The site on this bacterial Prevent-host-death family protein poses a problem of mixed chemistry. Its helices and loops put many acidic side chains beside aliphatic and aromatic ones, so a binder must cover nonpolar surface without leaving carboxylates buried and unpaired.

Target sequence: MFEANCLEEQPADIVARVMEEQSPCFVTAREGVRGVLVPLDEVYTEVLETHPRVINALMKDLVRPGKDMAMYCVQVSMTDEQDAIRFTDEEGEPVLALVGAMRFLRWLEEENDEDSEEP

Starting nanobody: EVQLVESGGGLVQAGGSLRLFCAASGFDVGSDHMAWLRQAPGKRREWVALIKKSGRIIYAKSVKDRFTISRDNAKNTVSLQMNSLKPEDTAIYFCAKVTLLNIRHPDSWGQGTQVTVSS

The two are predicted to dock like this:
């Protein structure tokens, strides 16, 4: 399970690692604010589809130096994590999403079912 | 003591069919998510098909409608039926016990079985 911190790493480097590994990454933007970057494939598109609202954004804005990744993490953490953000590349292809960490963990538990059986 | 042993690979002409088998021991295949992955020479390993604990099935876009994953809990096996094979399906195919966090980097997989599709 990959973890990253926007305060310690450049957004471009975080995204490059997610795209290379094709695995979810938990991103901490600041104390108490976490999102999960998920690469969009047929499996992780399912978690995106559990959200009532999906906001479209651009990969170029996500990877830009500065506070944009942290602001996106705040957005997906608010309002009971009902918002997810779908990022498209310069050709308009959806390649990445950001979702709230608690909703993602709940999705994992529901799909794995194993934690509901453990004492 | 978890073991996964793949079989059924071979040489087949384009358009042909092949059925792969995975024998599992040390755990119940119905208690975990199971996947088939493949790795072609010079390429990164990719997931191909996933069967969740619940029985829900997801295919990679490149094999959807051509491949069918199935599970036999009584025999503790997972199978992959591959139809309409193309030269680009040539790869070593691996059976894996996965979680939704580690599909591409599973903790347990077999040694693989070679599938070669000739033109």
């Amino acid at each position: 399970m990959f973890e990253a911190n926007c305060l310690e790493e450049q957004p471009a480097d975080i995204v490059a690692r997610v795209m290379e590994e094709q695995s979810p990454c938990f991103v901490t933007a600041r104390e108490g604010v976490r999102g999960v970057l998920v690469p969009l494939d047929e499996v992780y598109t399912e978690v995106l589809e559990t959200h009532p609202r999906v906001i479209n954004a651009l990969m170029k804005d996500l990877v830009r130096p500065g506070k944009d990744m942290a602001m996106y993490c705040v957005q997906v953490s608010m309002t009971d994590e009902q918002d997810a953000i779908r990022f498209t590349d310069e050709e308009g292809e959806p390649v990445l999403a950001l979702v709230g960490a608690m909703r993602f963990l709940r999705w994992l538990e529901e799909e794995n079912d194993e934690d509901s059986e453990e004492p | 003591e978890v073991q996964l042993v793949e079989s059924g690979g071979g040489l087949v002409q384009a358009g042909g069919s092949l059925r792969l088998f995975c024998a599992a021991s040390g755990f119940d295949v119905g208690s975990d998510h199971m996947a088939w992955l493949r790795q072609a020479p010079g390429k990164r390993r990719e997931w191909v098909a996933l069967i969740k604990k619940s029985g829900r099935i997801i295919y990679a876009k490149s094999v959807k409608d051509r491949f069918t994953i199935s599970r036999d809990n009584a025999k503790n096996t997972v199978s992959l039926q591959m139809n309409s094979l193309k030269p680009e399906d040539t790869a070593i195919y691996f059976c894996a016990k996965v979680t939704l966090l580690n599909i591409r980097h599973p903790d347990s997989w077999g040694q693989g079985t070679q599938v070669t599709v000739s033109s």

All structures and binding effects described here were computed rather than measured. Numbering is sequential along each chain, not by an antibody scheme.

## Round 1: H33N, R56K

The H33N/R56K variant's predicted affinity for the target was maintained. In CDR1, H33 had hydrogen-bonded to target N112 and the E111 backbone, whereas asparagine only grazed E111. In CDR2, lysine preserved the salt bridge to target E46. The starting design remained the baseline.

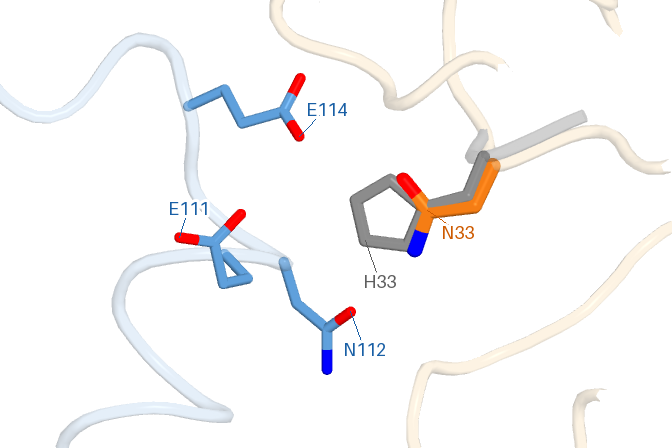
H33N near target E111 and N112, with the old side chain gray, the new one orange and target residues blue. Here and below, any dashes link polar atoms that lie close in one sampled model; the text follows the consensus of the predictions, so the two can differ.

## Round 2: I103L, R104Y

The I103L/R104Y variant showed essentially unchanged binding in the model. Both CDR3 positions kept their packing partners, target V43 and Q22 respectively, and tyrosine added a hydrogen bond to target D41. The pair was tolerated but not carried forward.

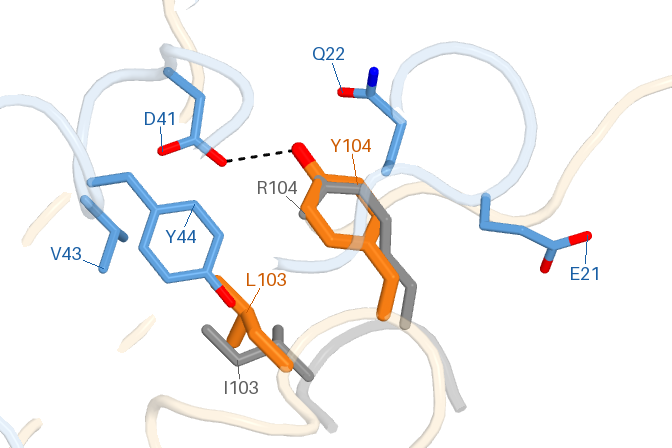
I103L and R104Y near target Q22, D41 and V43.

## Round 3: I103V, R104W

Here I103V with R104W lowered predicted binding. No reliable pose emerged, so the new contacts are unknown. Valine may have been too short to cover target V43, or tryptophan too bulky beside target Q22.

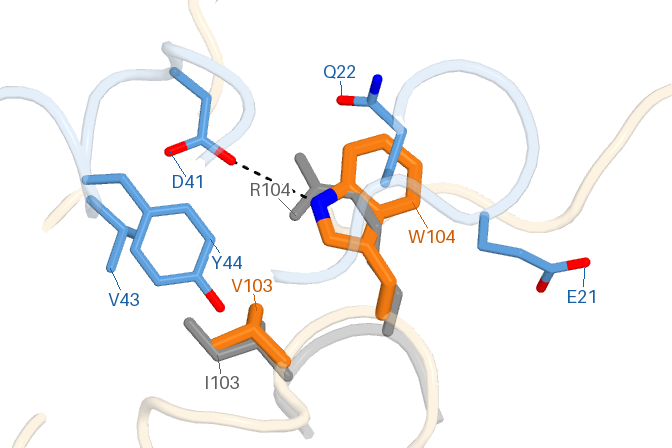
I103V and R104W near target Q22, D41 and V43.

## Round 4: D28T, S31R, I103L

With D28T, S31R and I103L, modelled binding weakened, and the nanobody's placement became uncertain. Neither CDR1 residue had steadily touched the target, and I103L had been tolerated in round 2, so the contacts do not explain the loss.

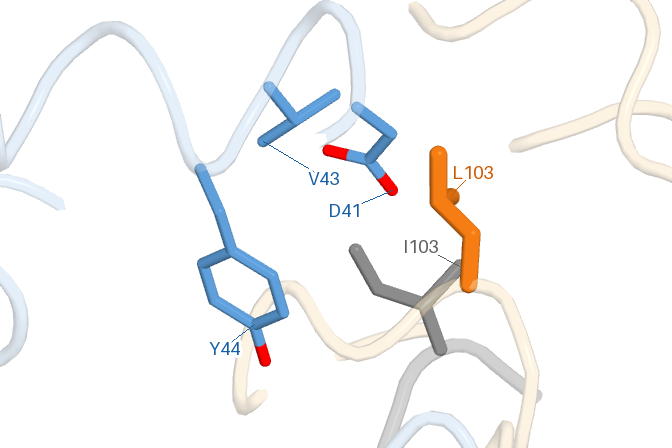
I103L beside target D41, V43 and Y44.

## Round 5: H33Y, I58A

For predicted binding, H33Y with I58A was harmful, and left no trustworthy pose. Binder I58 had rested against target E42, V43 and E46, a surface alanine could hardly cover. Tyrosine may also have disrupted the histidine's hydrogen bonds.

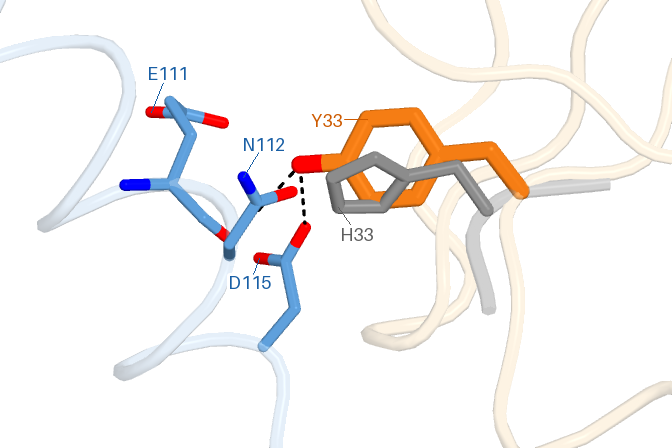
H33Y beside target E111, N112 and D115.

## Round 6: L50K, R104I

The computed verdict on L50K with R104I was strongly detrimental, and the binding geometry was unresolved. Binder L50 had brushed target V43, so lysine may have forced a charge against nonpolar surface. Isoleucine also replaced the arginine that lay against target Q22.

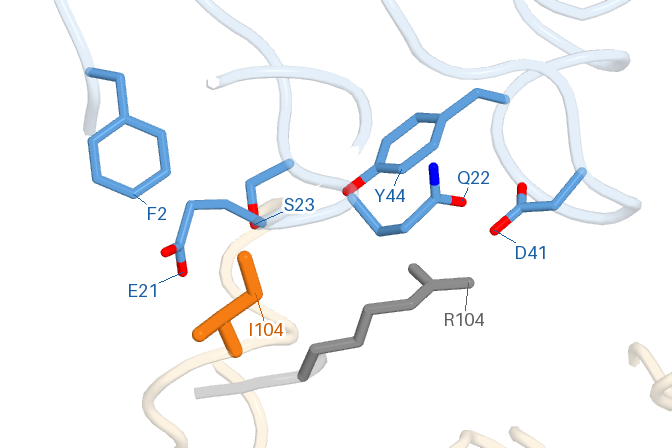
R104I laid onto the earlier pose, near target E21, Q22 and D41.

## Round 7: I57T, R104K

The I57T/R104K variant's predicted affinity increased. Lysine kept the packing against target Q22, hydrogen-bonded to its backbone and formed a salt bridge with target D41, which lost its hydrogen bond to binder W47. Binder H105 gained contacts with target F2 and the E21 backbone. Position 57 made no steady contact before or after, so lysine seems the likelier contributor, although it was not tested alone. This variant became the baseline.

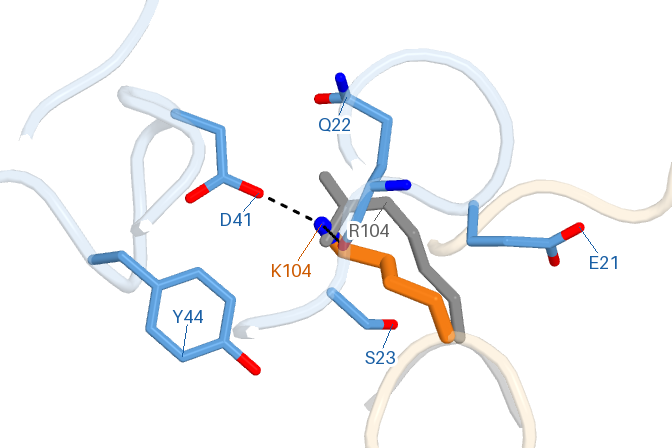
R104K near target E21, Q22 and D41.

## Round 8: H33R, I58L

The H33R/I58L variant showed much poorer predicted binding and could not be placed reliably. Arginine's charge suits an acidic surface, but it may have been too long for the histidine's spot at target E111 and N112. Leucine's different branching could equally have spoiled the packing against target E42 and V43.

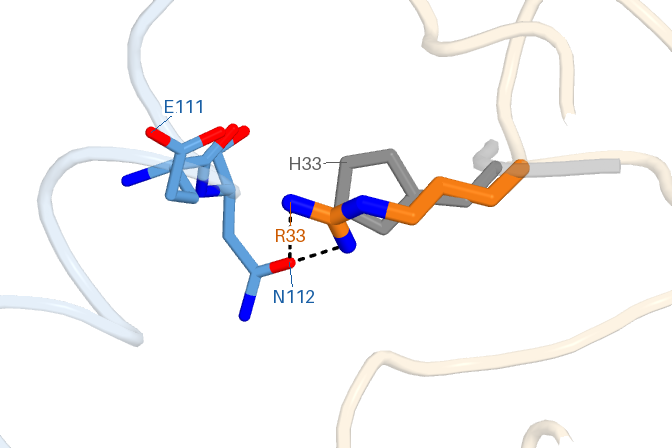
H33R beside target E111 and N112.

## Round 9: L50K, K53S

Here L50K with K53S sharply lowered modelled binding, leaving no dependable pose. Binder L50 had packed against target V43, while K53 had lain along target N112 and bonded to its backbone. Serine lacks that reach, though a second large loss with L50K also cast suspicion on the new charge.

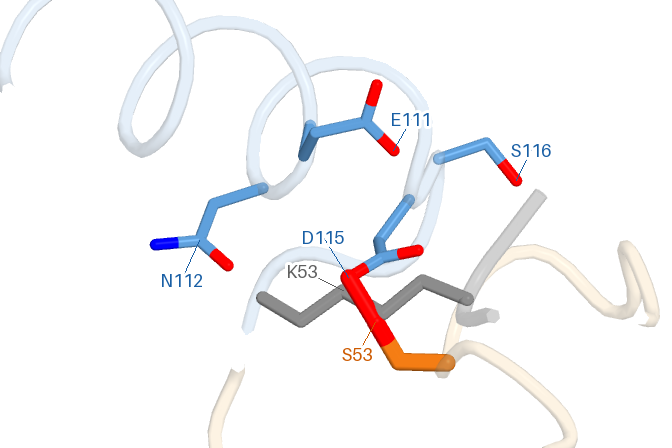
K53S near target E111, N112 and D115.

## Round 10: R56K, L101V

With R56K and L101V, predicted binding weakened. Lysine formed a salt bridge with target E46, and valine kept the packing against target P24, F104 and L108 while adding M1. These local contacts do not explain the decline. The cost may have lain elsewhere, as binder R44 lost its hydrogen bond to target E20 and binder H105 left target F2.

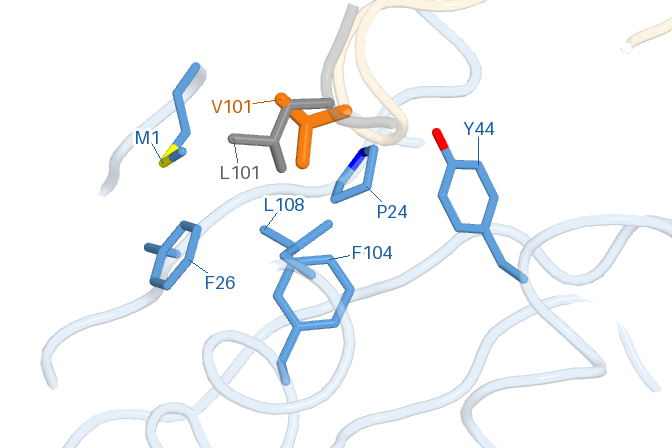
L101V among target M1, P24, F104 and L108.

## Round 11: R56S, I103L

For computed binding, R56S with I103L was very harmful. Serine gave up only a glancing contact with target E46, and leucine still met target V43. However, binder K104 lost its polar links to target Q22 and D41, and binder R44 its bond to target E20. Those losses, along with the reduced positive charge, may account for the drop.

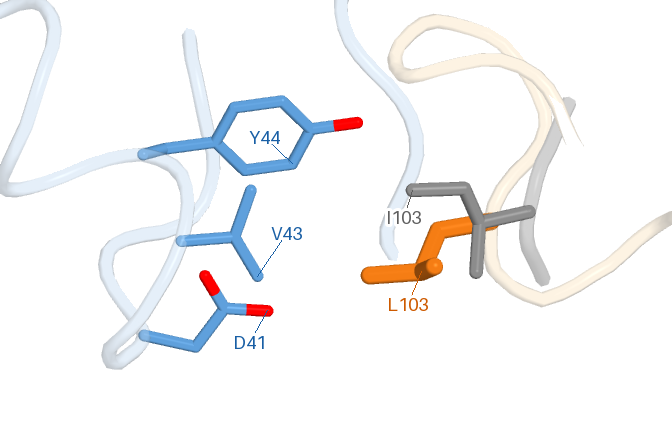
I103L near target D41, V43 and Y44.

## Round 12: N102K, K104L

The predicted verdict on N102K with K104L was beneficial. Position 102, previously without a steady partner, now packed against target M1 and F2, plausibly through lysine's long aliphatic stem. Leucine gave up the bonds to target D41 and Q22 but lay against E21 and Q22. Binder I103 gained a backbone hydrogen bond to target S23, and binder K64 a salt bridge with target E42. Broader contact apparently outweighed the lost bonds, and both substitutions entered the baseline.

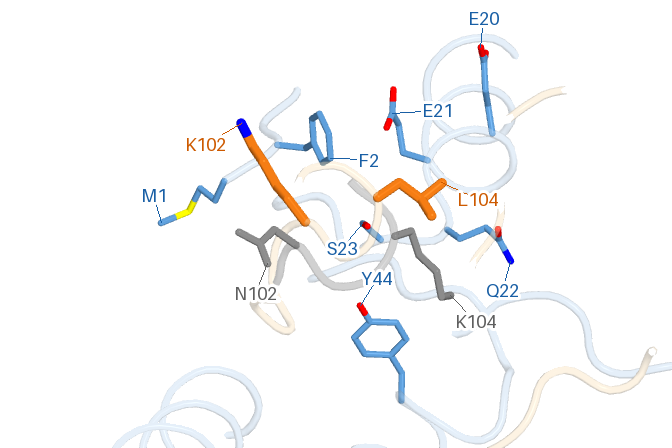
N102K and K104L near target M1, F2, E21 and Q22.

## Round 13: I58V, L104R

The I58V/L104R variant's predicted affinity decreased greatly. Valine still touched target E42 and V43, and arginine restored the salt bridge to target D41. But the recently gained contacts with target F2 and S23 disappeared, as did binder K64's salt bridge, suggesting that an ion pair with D41 could not compensate for the changes around it.

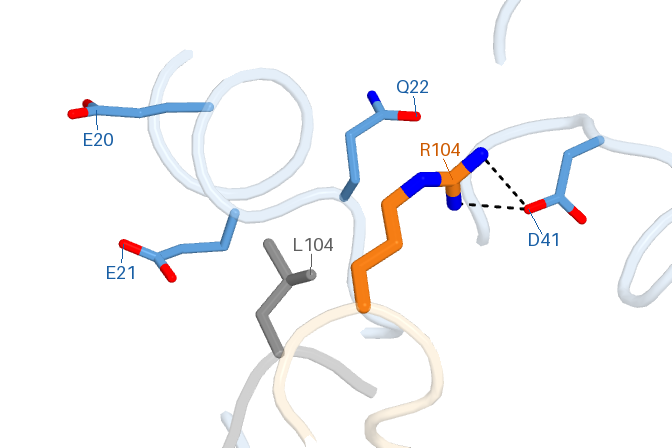
L104R near target E21, Q22 and D41.

## Round 14: K52A, K53P, L104N

The K52A/K53P/L104N variant showed far poorer modelled binding, with no credible pose. Alanine could not replace binder K52's salt bridges to target E46 and E111. Proline may have distorted CDR2 beside target N112, and asparagine offered less nonpolar surface to target E21 and Q22. Their individual costs cannot be separated.

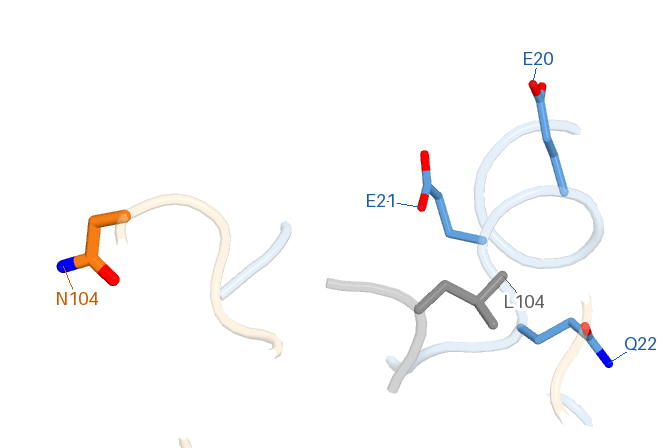
L104N laid onto the earlier pose, beside target E20, E21 and Q22.

## Round 15: Y59K, L100W

Here Y59K with L100W lowered predicted binding steeply, and the pose was uncertain. Binder Y59 had only skimmed target E42, whereas L100 had nestled against target W107, L108 and E111, its backbone bonded to target Y44. An indole may have been too large for that space.

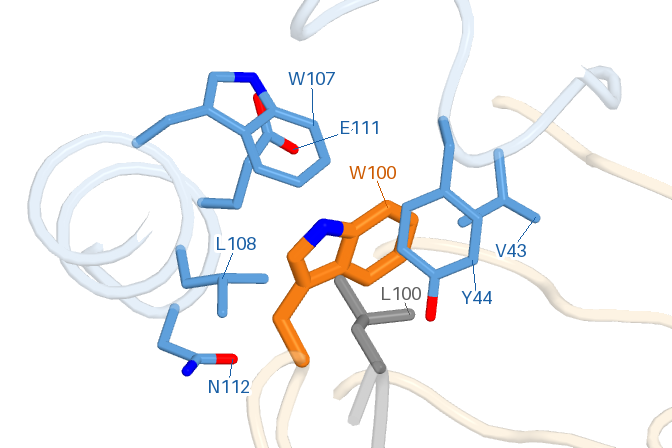
L100W among target Y44, W107, L108 and E111.

## Round 16: D32H, L101R, L104N

With D32H, L101R and L104N, predicted binding improved, and the pose shifted. Arginine left target F104 but kept packing against M1 and L108, and engaged target D113 through a salt bridge and a backbone hydrogen bond. Binder H33 also switched its hydrogen bond from target N112 to D113. Asparagine only grazed target Q22, and binder H32 made no steady contact, though removing an aspartate may have eased repulsion. The network around D113 is a plausible source of the gain, and all three substitutions were kept.

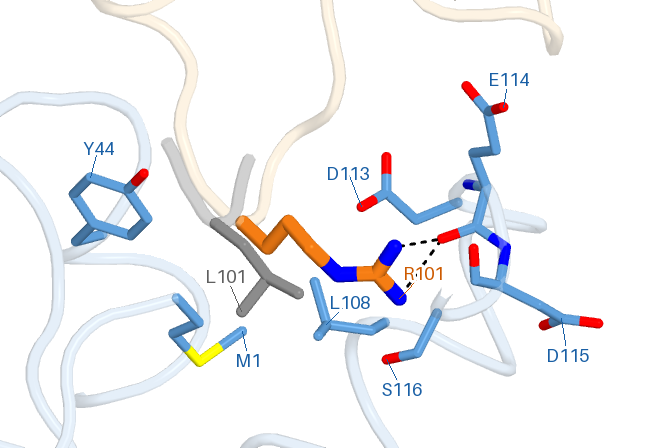
L101R near target M1, L108 and D113.

## Round 17: T99H, L100F, R101H

For predicted binding, combining T99H, L100F and R101H was severely harmful, and no reliable complex emerged. Histidine at 101, shorter and mostly neutral, probably could not sustain the salt bridge to target D113. Phenylalanine may have crowded target W107, while position 99 had been only marginally in contact.

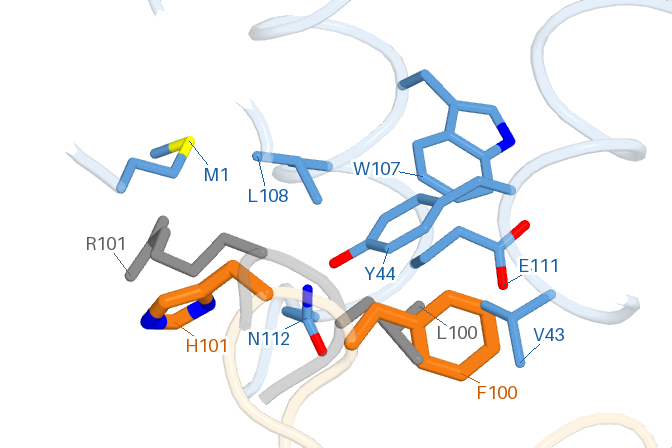
L100F and R101H near target M1, Y44, W107 and L108.

## What this target wants

The best design came from round 16 and was predicted to bind far better than the start. It carried D32H, I57T, L101R, N102K and R104N.

Final sequence: EVQLVESGGGLVQAGGSLRLFCAASGFDVGSHHMAWLRQAPGKRREWVALIKKSGRTIYAKSVKDRFTISRDNAKNTVSLQMNSLKPEDTAIYFCAKVTLRKINHPDSWGQGTQVTVSS

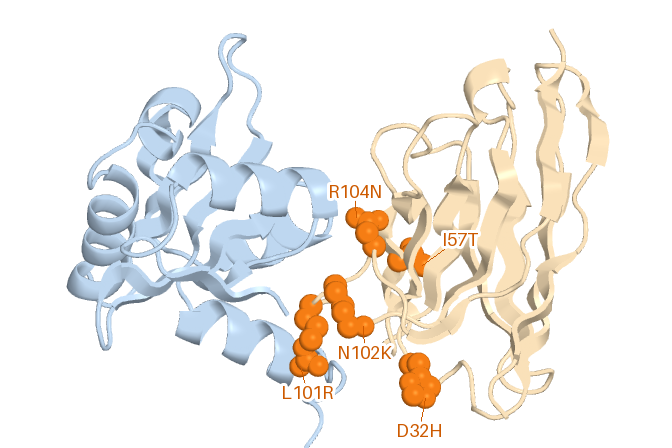
The final complex, with the target pale blue, the binder pale orange and side chains that differ from the start as orange spheres.

The predictions favor basic side chains facing the target's carboxylates: binder K52 at target E46 and E111, R56 at E111 and R101 at D113, with framework R44 and K61 at target E20 and E42. Binder H33, K53 and H105 add hydrogen bonds.

They also favor medium-sized aliphatic residues on the nonpolar patches, with binder I58 against target V43, L100 against W107 and I103 against Y44. Binder position 104 is more permissive, since lysine, leucine and asparagine each appeared in an improved design.

The changes to avoid in the binder appear to be aromatics at 100, lysine at 50, bulkier residues at 33, replacement of I58 and removal of CDR2's positive charges. Each was tried only alongside other substitutions, so these cautions remain inferences.